# A nanobody against a DUF2147 domain, residue by residue

A tryptophan set in a loop is the landmark of this site on the DUF2147 domain-containing protein from a Lentisphaerota bacterium. Beside it run strands that mix acidic, basic and hydrophobic side chains, and another loop completes the surface. The structures described here are computed, and every effect on binding is likewise a prediction rather than a measurement.

Target sequence: MMVLLAVAFGALPVWAGPKWKNLGDFTADGQAKEIAVGREISEIAIDVKEGSVIINTLWVREGAAKTEYTVGKRMNKGDATHFIKLGGKRMVTGFRISDGARGRYRVSVK

Starting nanobody: QVQLVESGGGLVQAEGSLRLSCLVSGDIFDDVVLGWYRQAPGKQREFVARIFWDDDKDYADSVRGRFTISKDNSKKTLYLQMGSLQPEDTAVYYCRLAYYGSYWGQGTQVTVSS

Folding the sequences together gives this model.
């Protein structure tokens, strides 16, 4: 029997560790990326898959609301994952990403 | 607090093999990026391989086809199987855990003799 951390309401916990969801790989060609999300998330991760990537900004959309996160740095393949905390679970409808430097990167959420 | 402890380094002949291990202590292992880096004397530390939470893997071009990264979530252990070793692979090898910053091990020496 697998025993997990207790959940609210007194039920026996089911093991369900948080899971990252890959939203896709993108070419940092300078064209803004509009990425559908449509789920509750609390964290974003960005990894460079090939070459070099500059991520300027990432906008988190919650319906009509937008929150801008400045990344503002060049990242190379093998650099540490860039993480963004949203400050709790938020129902995110999508992202808009401004990028450059022609590499490829992956966006993940959980 | 997260700690990483590498093991498995040593002296090996060219064309030989070694398996490095990295034991991760702490609360996080399954949902982070884990990797191997190396630093030869007088050089900058360089990327070798990494493995993501979904078992996707990346390798430096210089080791692709010769090295294999893997992990065992139940043992909280990261591995690097190194084959077809050459003198150019001589370096201190470091384990890295990436999660809102980086945690590094102390390194394990790999020396490949010709």
């Amino acid at each position: 029997m697998m025993v997990l951390l207790a959940v609210a309401f007194g039920a026996l916990p089911v093991w369900a560790g948080p899971k990252w969801k890959n939203l896709g790989d993108f070419t940092a060609d300078g064209q803004a990326k509009e990425i559908a999300v449509g789920r509750e998330i609390s964290e974003i991760a960005i990894d460079v898959k090939e070459g070099s990537v500059i991520i300027n900004t990432l906008w988190v959309r919650e319906g009509a609301a937008k929150t801008e996160y400045t990344v503002g740095k060049r990242m190379n393949k093998g650099d540490a994952t860039h993480f963004i905390k949203l400050g709790g679970k938020r129902m995110v409808t999508g992202f808009r990403i401004s990028d450059g430097a022609r590499g490829r990167y992956r966006v993940s959420v959980k | 607090q997260v700690q990483l402890v590498e093991s498995g380094g040593g002296l090996v002949q060219a064309e030989g093999s070694l398996r490095l291990s990295c034991l991760v202590s702490g609360d996080i292992f399954d949902d982070v990026v884990l990797g191997w880096y190396r630093q030869a004397p007088g050089k900058q530390r360089e990327f070798v391989a990494r493995i993501f939470w979904d078992d996707d893997k990346d390798y430096a071009d210089s080791v692709r086809g010769r090295f294999t990264i893997s992990k065992d979530n139940s043992k909280k252990t990261l591995y690097l199987q190194m084959g077809s070793l050459q003198p150019e692979d001589t370096a201190v090898y470091y384990c890295r855990l990436a999660y809102y910053g980086s945690y590094w091990g102390q390194g394990t020496q790999v020396t490949v003799s010709s």

Residues are numbered sequentially along each chain, not by an antibody scheme. Mutations are always in the nanobody, and each mutant is made from and compared with the baseline, the best design up to that point.

## Aspartates in CDR1 and CDR2

D31N, in CDR1, is predicted to impair binding severely. The nanobody's Asp31 hydrogen-bonds through its backbone to the target's Trp20 and forms a salt bridge with the target's Lys110. Asparagine keeps roughly the shape but drops the charge, and the mutant cannot be placed reliably on the target. The charge therefore seems to help anchor the starting design, which remains the baseline.

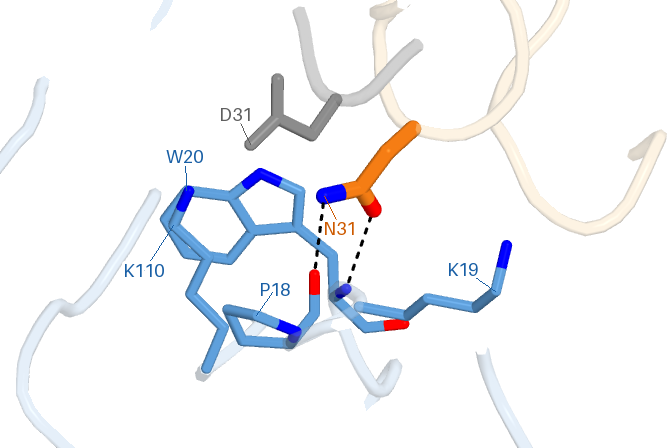
D31N, with the old side chain in gray, the new one in orange, and target residues Pro18, Lys19, Trp20 and Lys110 in blue. Each close-up shows one of several predicted models, with close polar atoms joined by dashes; the text goes by what most predictions agree on, which may be fewer bonds.

With D55G, in CDR2, predicted binding is essentially unchanged. Neither aspartate nor glycine makes a lasting contact from this position. The neighbouring Asp54 loses its salt bridge to the target's Arg106, with no evident net cost, and the mutation is not kept.

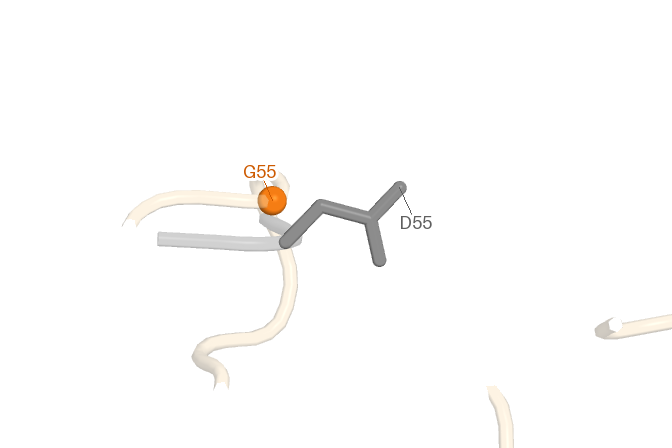
D55G, with no target residue near enough to be drawn.

D58L, further along CDR2, comes out about level in the prediction. Asp58 pairs with the target's Lys49 and rests against its Lys77, whereas leucine lies against both lysines, whose long aliphatic stems can accommodate a hydrophobic partner. Hydrogen bonds to the target backbone also change: the nanobody's Arg50 trades Val48 for Gly78, and its Arg96 lets go of Gly78. Gains and losses plausibly cancel, and the baseline stands.

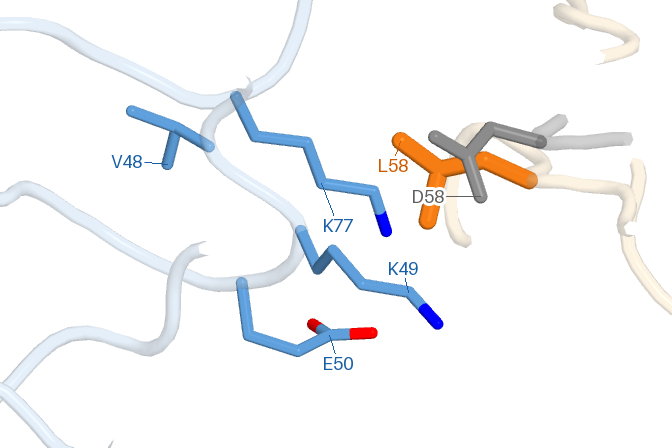
D58L beside target residues Val48, Lys49, Glu50 and Lys77.

## CDR3 against the Phe83 strand

Predicted binding is far weaker with Y100L. The CDR3 tyrosine lies against the target's Glu43, Phe83 and Lys85 and hydrogen-bonds to that glutamate. With leucine, no dependable binding arrangement emerges. Hydrophobicity alone apparently cannot replace a broad ring with a polar tip, so Tyr100 stays.

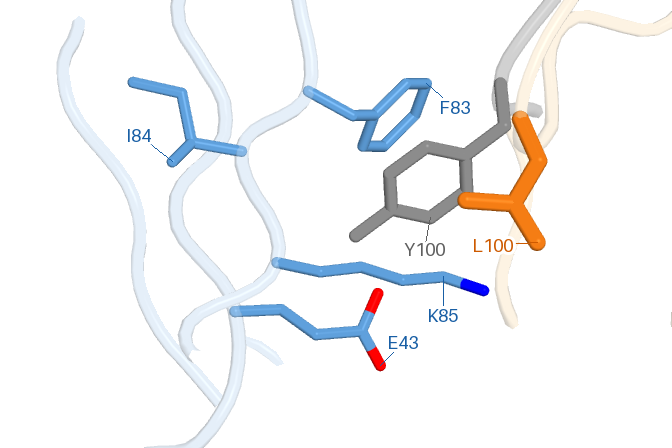
Y100L laid onto the baseline pose, with target residues Glu43, Phe83, Ile84 and Lys85.

Y100E also falls far behind in the prediction, and again the complex is uncertain. Glutamate removes the ring and would bring a negative charge toward the target's Glu43. Repulsion may contribute, but the simplest reading of both mutants is that this patch needs the tyrosine's packing and hydrogen bonding. The mutation is dropped.

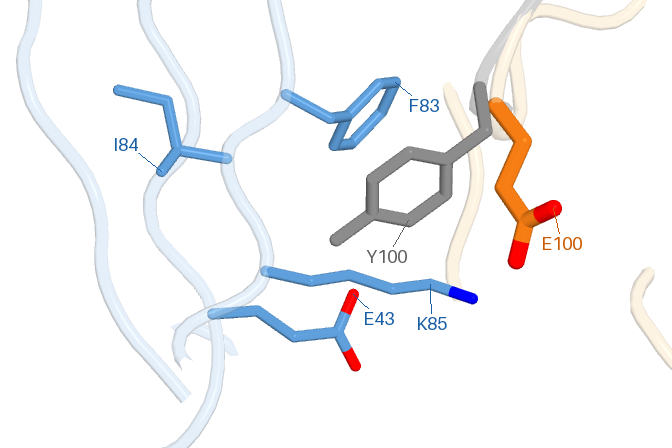
Y100E superimposed on the baseline pose, near target residues Glu43, Phe83, Ile84 and Lys85.

## CDR2 from Lys77 to Trp20

Y59D makes no appreciable difference to predicted binding and is not adopted. Position 59, at the end of CDR2, hydrogen-bonds to the target's Lys77 through its backbone. Aspartate preserves that bond, as one might expect of a main-chain interaction.

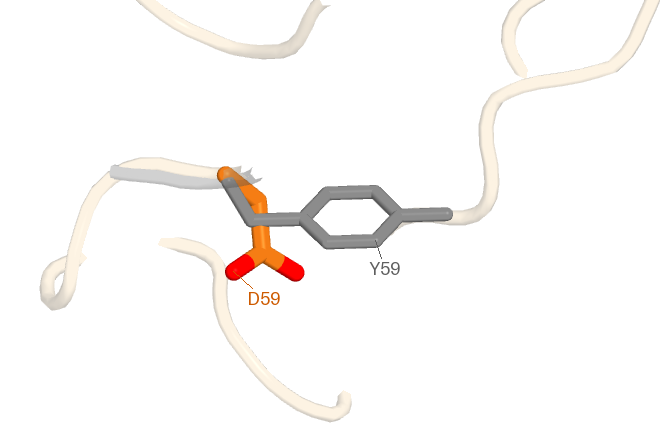
Y59D, with no target residue within drawing distance.

Y59G is predicted to improve binding. The backbone bond to the target's Lys77 persists, and over in CDR1, Asp31 now settles against the target's Trp20. Since aspartate also removes the ring without benefit, glycine's backbone freedom may be what helps, although the local contacts do not show this. Y59G enters the baseline.

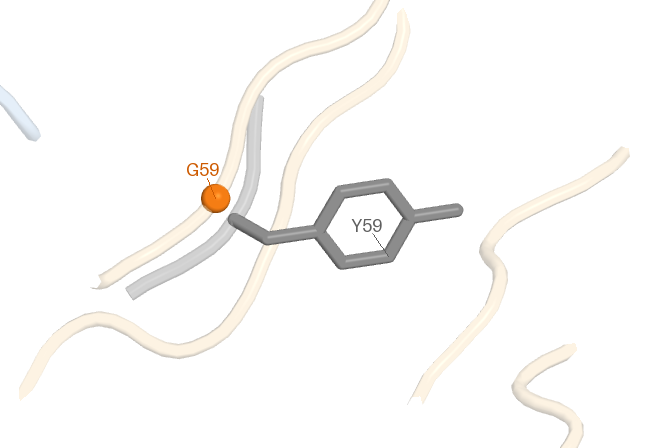
Y59G, with no target residue close enough to appear.

W53I, in CDR2, leaves predicted binding much weaker. In the baseline, Trp53 sits against the target's Trp20 and Ala45, while the isoleucine mutant has no convincing placement. A short, branched side chain probably cannot cover the surface that the indole does, and tryptophan is retained.

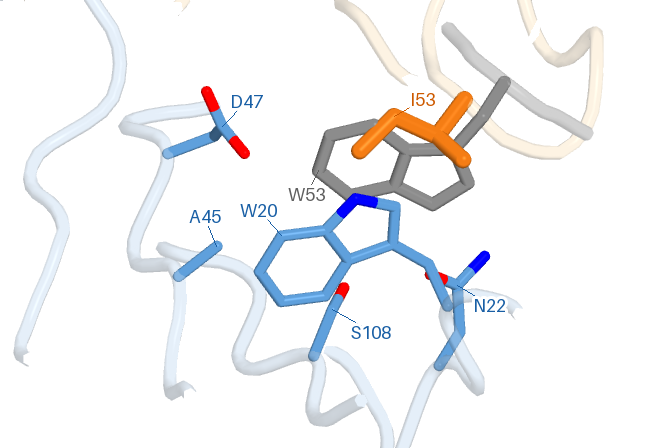
W53I laid onto the baseline pose, with target residues Trp20, Asn22, Ala45, Asp47 and Ser108.

The double mutant F52L+G59P comes out behind in the prediction. Leucine only grazes the target's Asp47, where Phe52 rested, and proline, which has no amide hydrogen and restricts the backbone, loses the bond to the target's Lys77. That lysine also loses its contact with framework Phe47 and finds the nanobody's like-charged Arg64 nearby. New links from Arg50 and Tyr99 to the target's Asp47 and Glu43, respectively, do not compensate. The disturbance around Lys77 makes proline a suspect, but the mutations are not tested separately, and neither is kept.

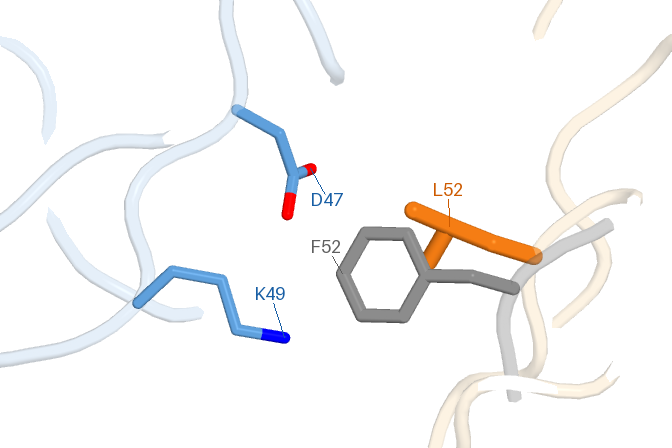
F52L from the F52L+G59P mutant, with target residues Asp47 and Lys49.

## CDR3 at the Ala80 loop

R96P is predicted to impair binding. Arg96 leans on the target's Ala80, whereas proline makes no persistent contact. Elsewhere, Phe52 and Asp56 gain some packing, but the nanobody's Asp31, Asp58 and Tyr100 lose interactions with the target's Trp20, Lys49 and Glu43, respectively. Such scattered changes suggest that proline at the base of CDR3 alters how the whole domain sits. Arg96 stays.

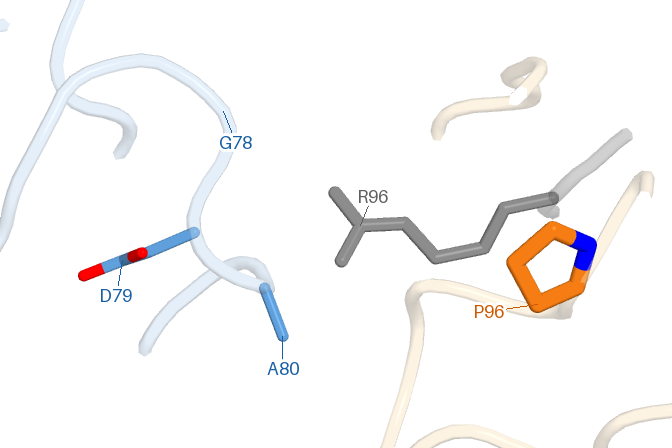
R96P next to target residues Gly78, Asp79 and Ala80.

With A98V, predicted binding is much stronger. Ala98 only brushes the target's Ala80, Thr81 and Phe83, while valine makes firm contact with Ala80, and the other contacts are unchanged. The added methyl groups most likely fill a small gap without displacing anything. Val98 joins Gly59 in the baseline.

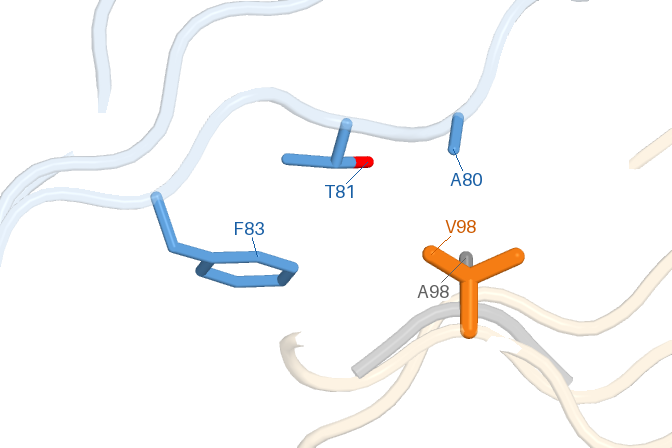
A98V with target residues Ala80, Thr81 and Phe83.

## Around the Asp47 strand

D58L, made on this baseline, falls behind in the prediction. As before, leucine exchanges the salt bridge with the target's Lys49 for packing against its Lys49 and Lys77. The nanobody's Arg50 and Asp61 gain salt bridges to the target's Asp47 and Lys77, and Asp56 comes to rest on the target's Arg106, but Asp31 loses its pairing with the target's Lys110. The losses may outweigh the gains here, though the contacts alone do not settle it. Asp58 remains.

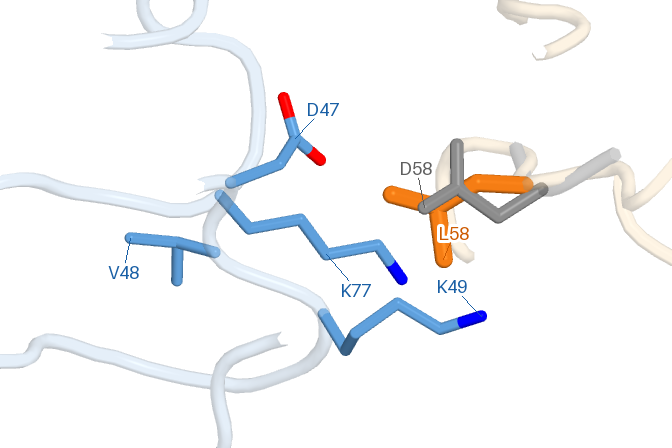
D58L among target residues Asp47, Val48, Lys49 and Lys77.

V33L, in CDR1, is predicted to impair binding greatly. Val33 just reaches the target's Thr81, and leucine manages only glancing contact with that residue and the target's Asp47. Meanwhile Val98 shifts from the target's Ala80 to its Phe83, Tyr99 comes off that phenylalanine, and Asp31 loses its backbone bond to the target's Trp20. The larger side chain seems to push its neighbours out of position, so a light contact need not mean spare room. The baseline keeps valine.

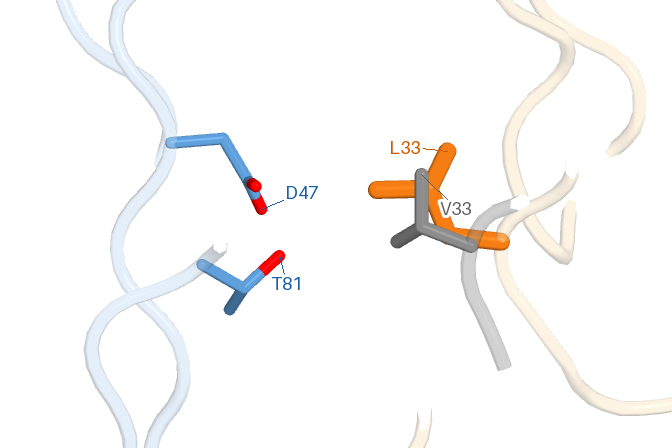
V33L near target residues Asp47 and Thr81.

## The Trp20 loop

Predicted binding is weaker with W53F. In this baseline Trp53 spans the target's Pro18, Trp20, Ala45 and Phe83. Phenylalanine keeps Trp20 but otherwise meets the target's Lys21, Asn22 and Ser108. CDR1 gains polar contacts with that loop, while Asp58 loses its bridge to the target's Lys49 and Tyr99 leaves the target's Phe83. Taken with W53I, this suggests that a smaller aromatic ring can hold a pose but the full indole fits best, and Trp53 is kept.

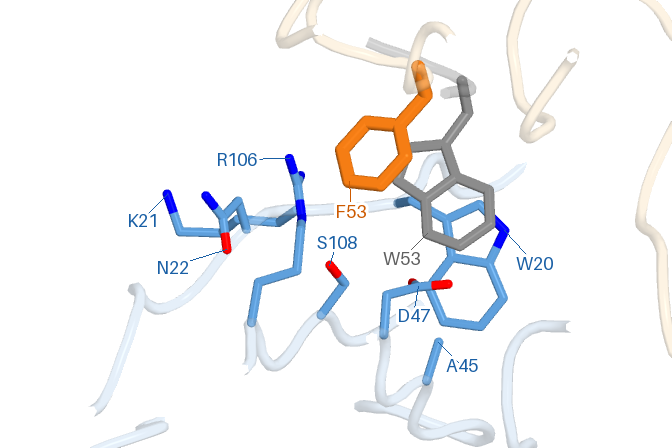
W53F with target residues including Trp20, Lys21, Asn22, Ala45 and Ser108.

D54W leaves the prediction about where it was. Asp54 here only skims the target's Pro18, Asn22 and Arg106. Tryptophan lies against the target's Trp20 and hydrogen-bonds to its backbone, but Asp31 loses the salt bridge to the target's Lys110. This looks like an even trade, and the mutation is not carried forward.

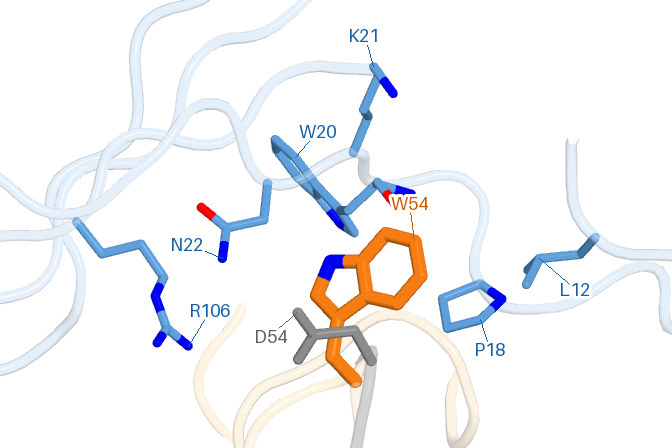
D54W with target residues including Pro18, Trp20, Asn22 and Arg106.

## The CDR2 face and the flank of CDR3

F52L+G101D comes out ahead in the prediction. Leucine rests on the target's Asp47 as phenylalanine did, and position 101 in CDR3 has no stable target contact before or after. The gains lie elsewhere: Arg50 pairs with the target's Asp47, Asp56 lies against its Arg106, and Tyr100 reaches its Ile84. A subtle reseating could explain this, but neither mutation can be credited alone. Both pass into the baseline.

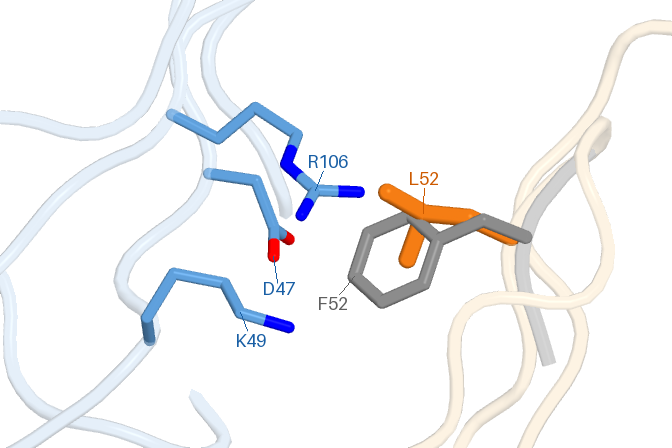
F52L from the F52L+G101D mutant, with target residues Asp47, Lys49 and Arg106.

On this background, D58L is predicted to improve binding. Asp58 still pairs with the target's Lys49, but it now also lies close to the target's like-charged Asp47. Leucine removes that apposition and lies along the target's Lys49 and Lys77, while framework Asp61 gains a salt bridge to Lys77. That bridge also appeared when D58L fell behind, so relief of repulsion is the likelier explanation for the difference. The mutation is kept.

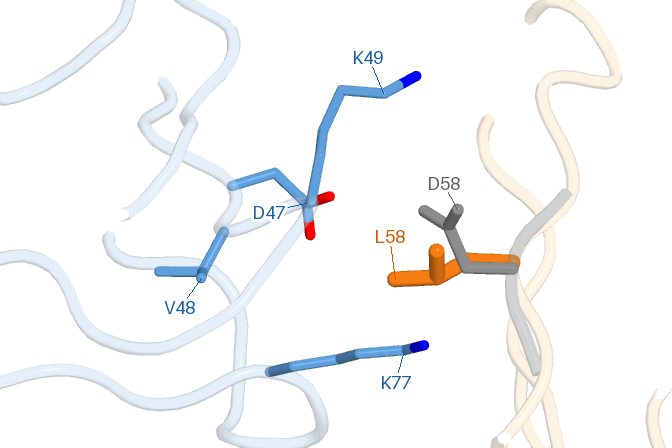
D58L alongside target residues Asp47, Val48, Lys49 and Lys77.

## The whole interface

The best design overall is F52L+D58L+Y59G+A98V+G101D. Its predicted binding is far stronger than that of the starting nanobody, and its interface is modelled with confidence.

Final nanobody: QVQLVESGGGLVQAEGSLRLSCLVSGDIFDDVVLGWYRQAPGKQREFVARILWDDDKLGADSVRGRFTISKDNSKKTLYLQMGSLQPEDTAVYYCRLVYYDSYWGQGTQVTVSS

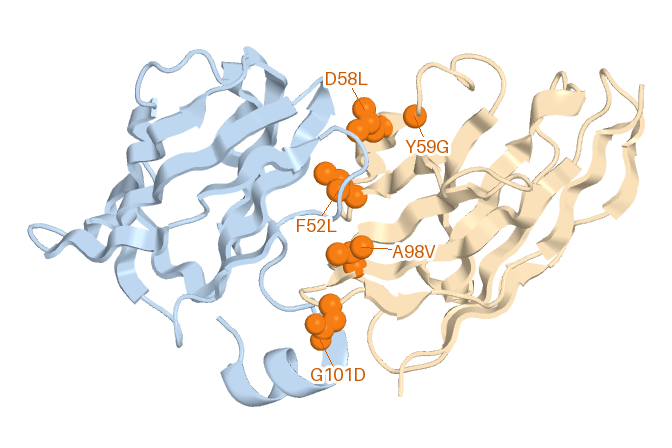
The final complex, with the target in pale blue, the nanobody in pale orange and the side chains that differ from the start as orange spheres.

The predictions favor a binder with large aromatic anchors: Trp53 against the target's Trp20, Ala45 and Phe83, and Tyr100 along the target's Phe83 to Lys85, hydrogen-bonded to its Glu43 alongside Tyr99. Near the target's Ala80 and Thr81, they favor closely fitted aliphatic side chains, with valine preferred over alanine at nanobody position 98 and over leucine at 33.

Complementary charges surround these anchors in the model. The nanobody's Arg50 meets the target's Asp47, its Asp54 and Asp56 meet Arg106, Asp56 also reaches Lys49, and Asp61 meets Lys77. Aspartate is favored over asparagine at position 31 in the starting design, although its bridge to the target's Lys110 is absent from the final complex. Glycine suits position 59, where the backbone makes the contact. Leu52 and Asp101 are supported only as a pair, and Leu58 is favored only once they are present.

The predictions argue against shrinking the aromatic anchors, enlarging position 33, and putting proline at 96 or, less certainly, at 59. They also caution against judging a mutation by its local contacts alone, since a gain at one edge of this site often comes with a loss at another.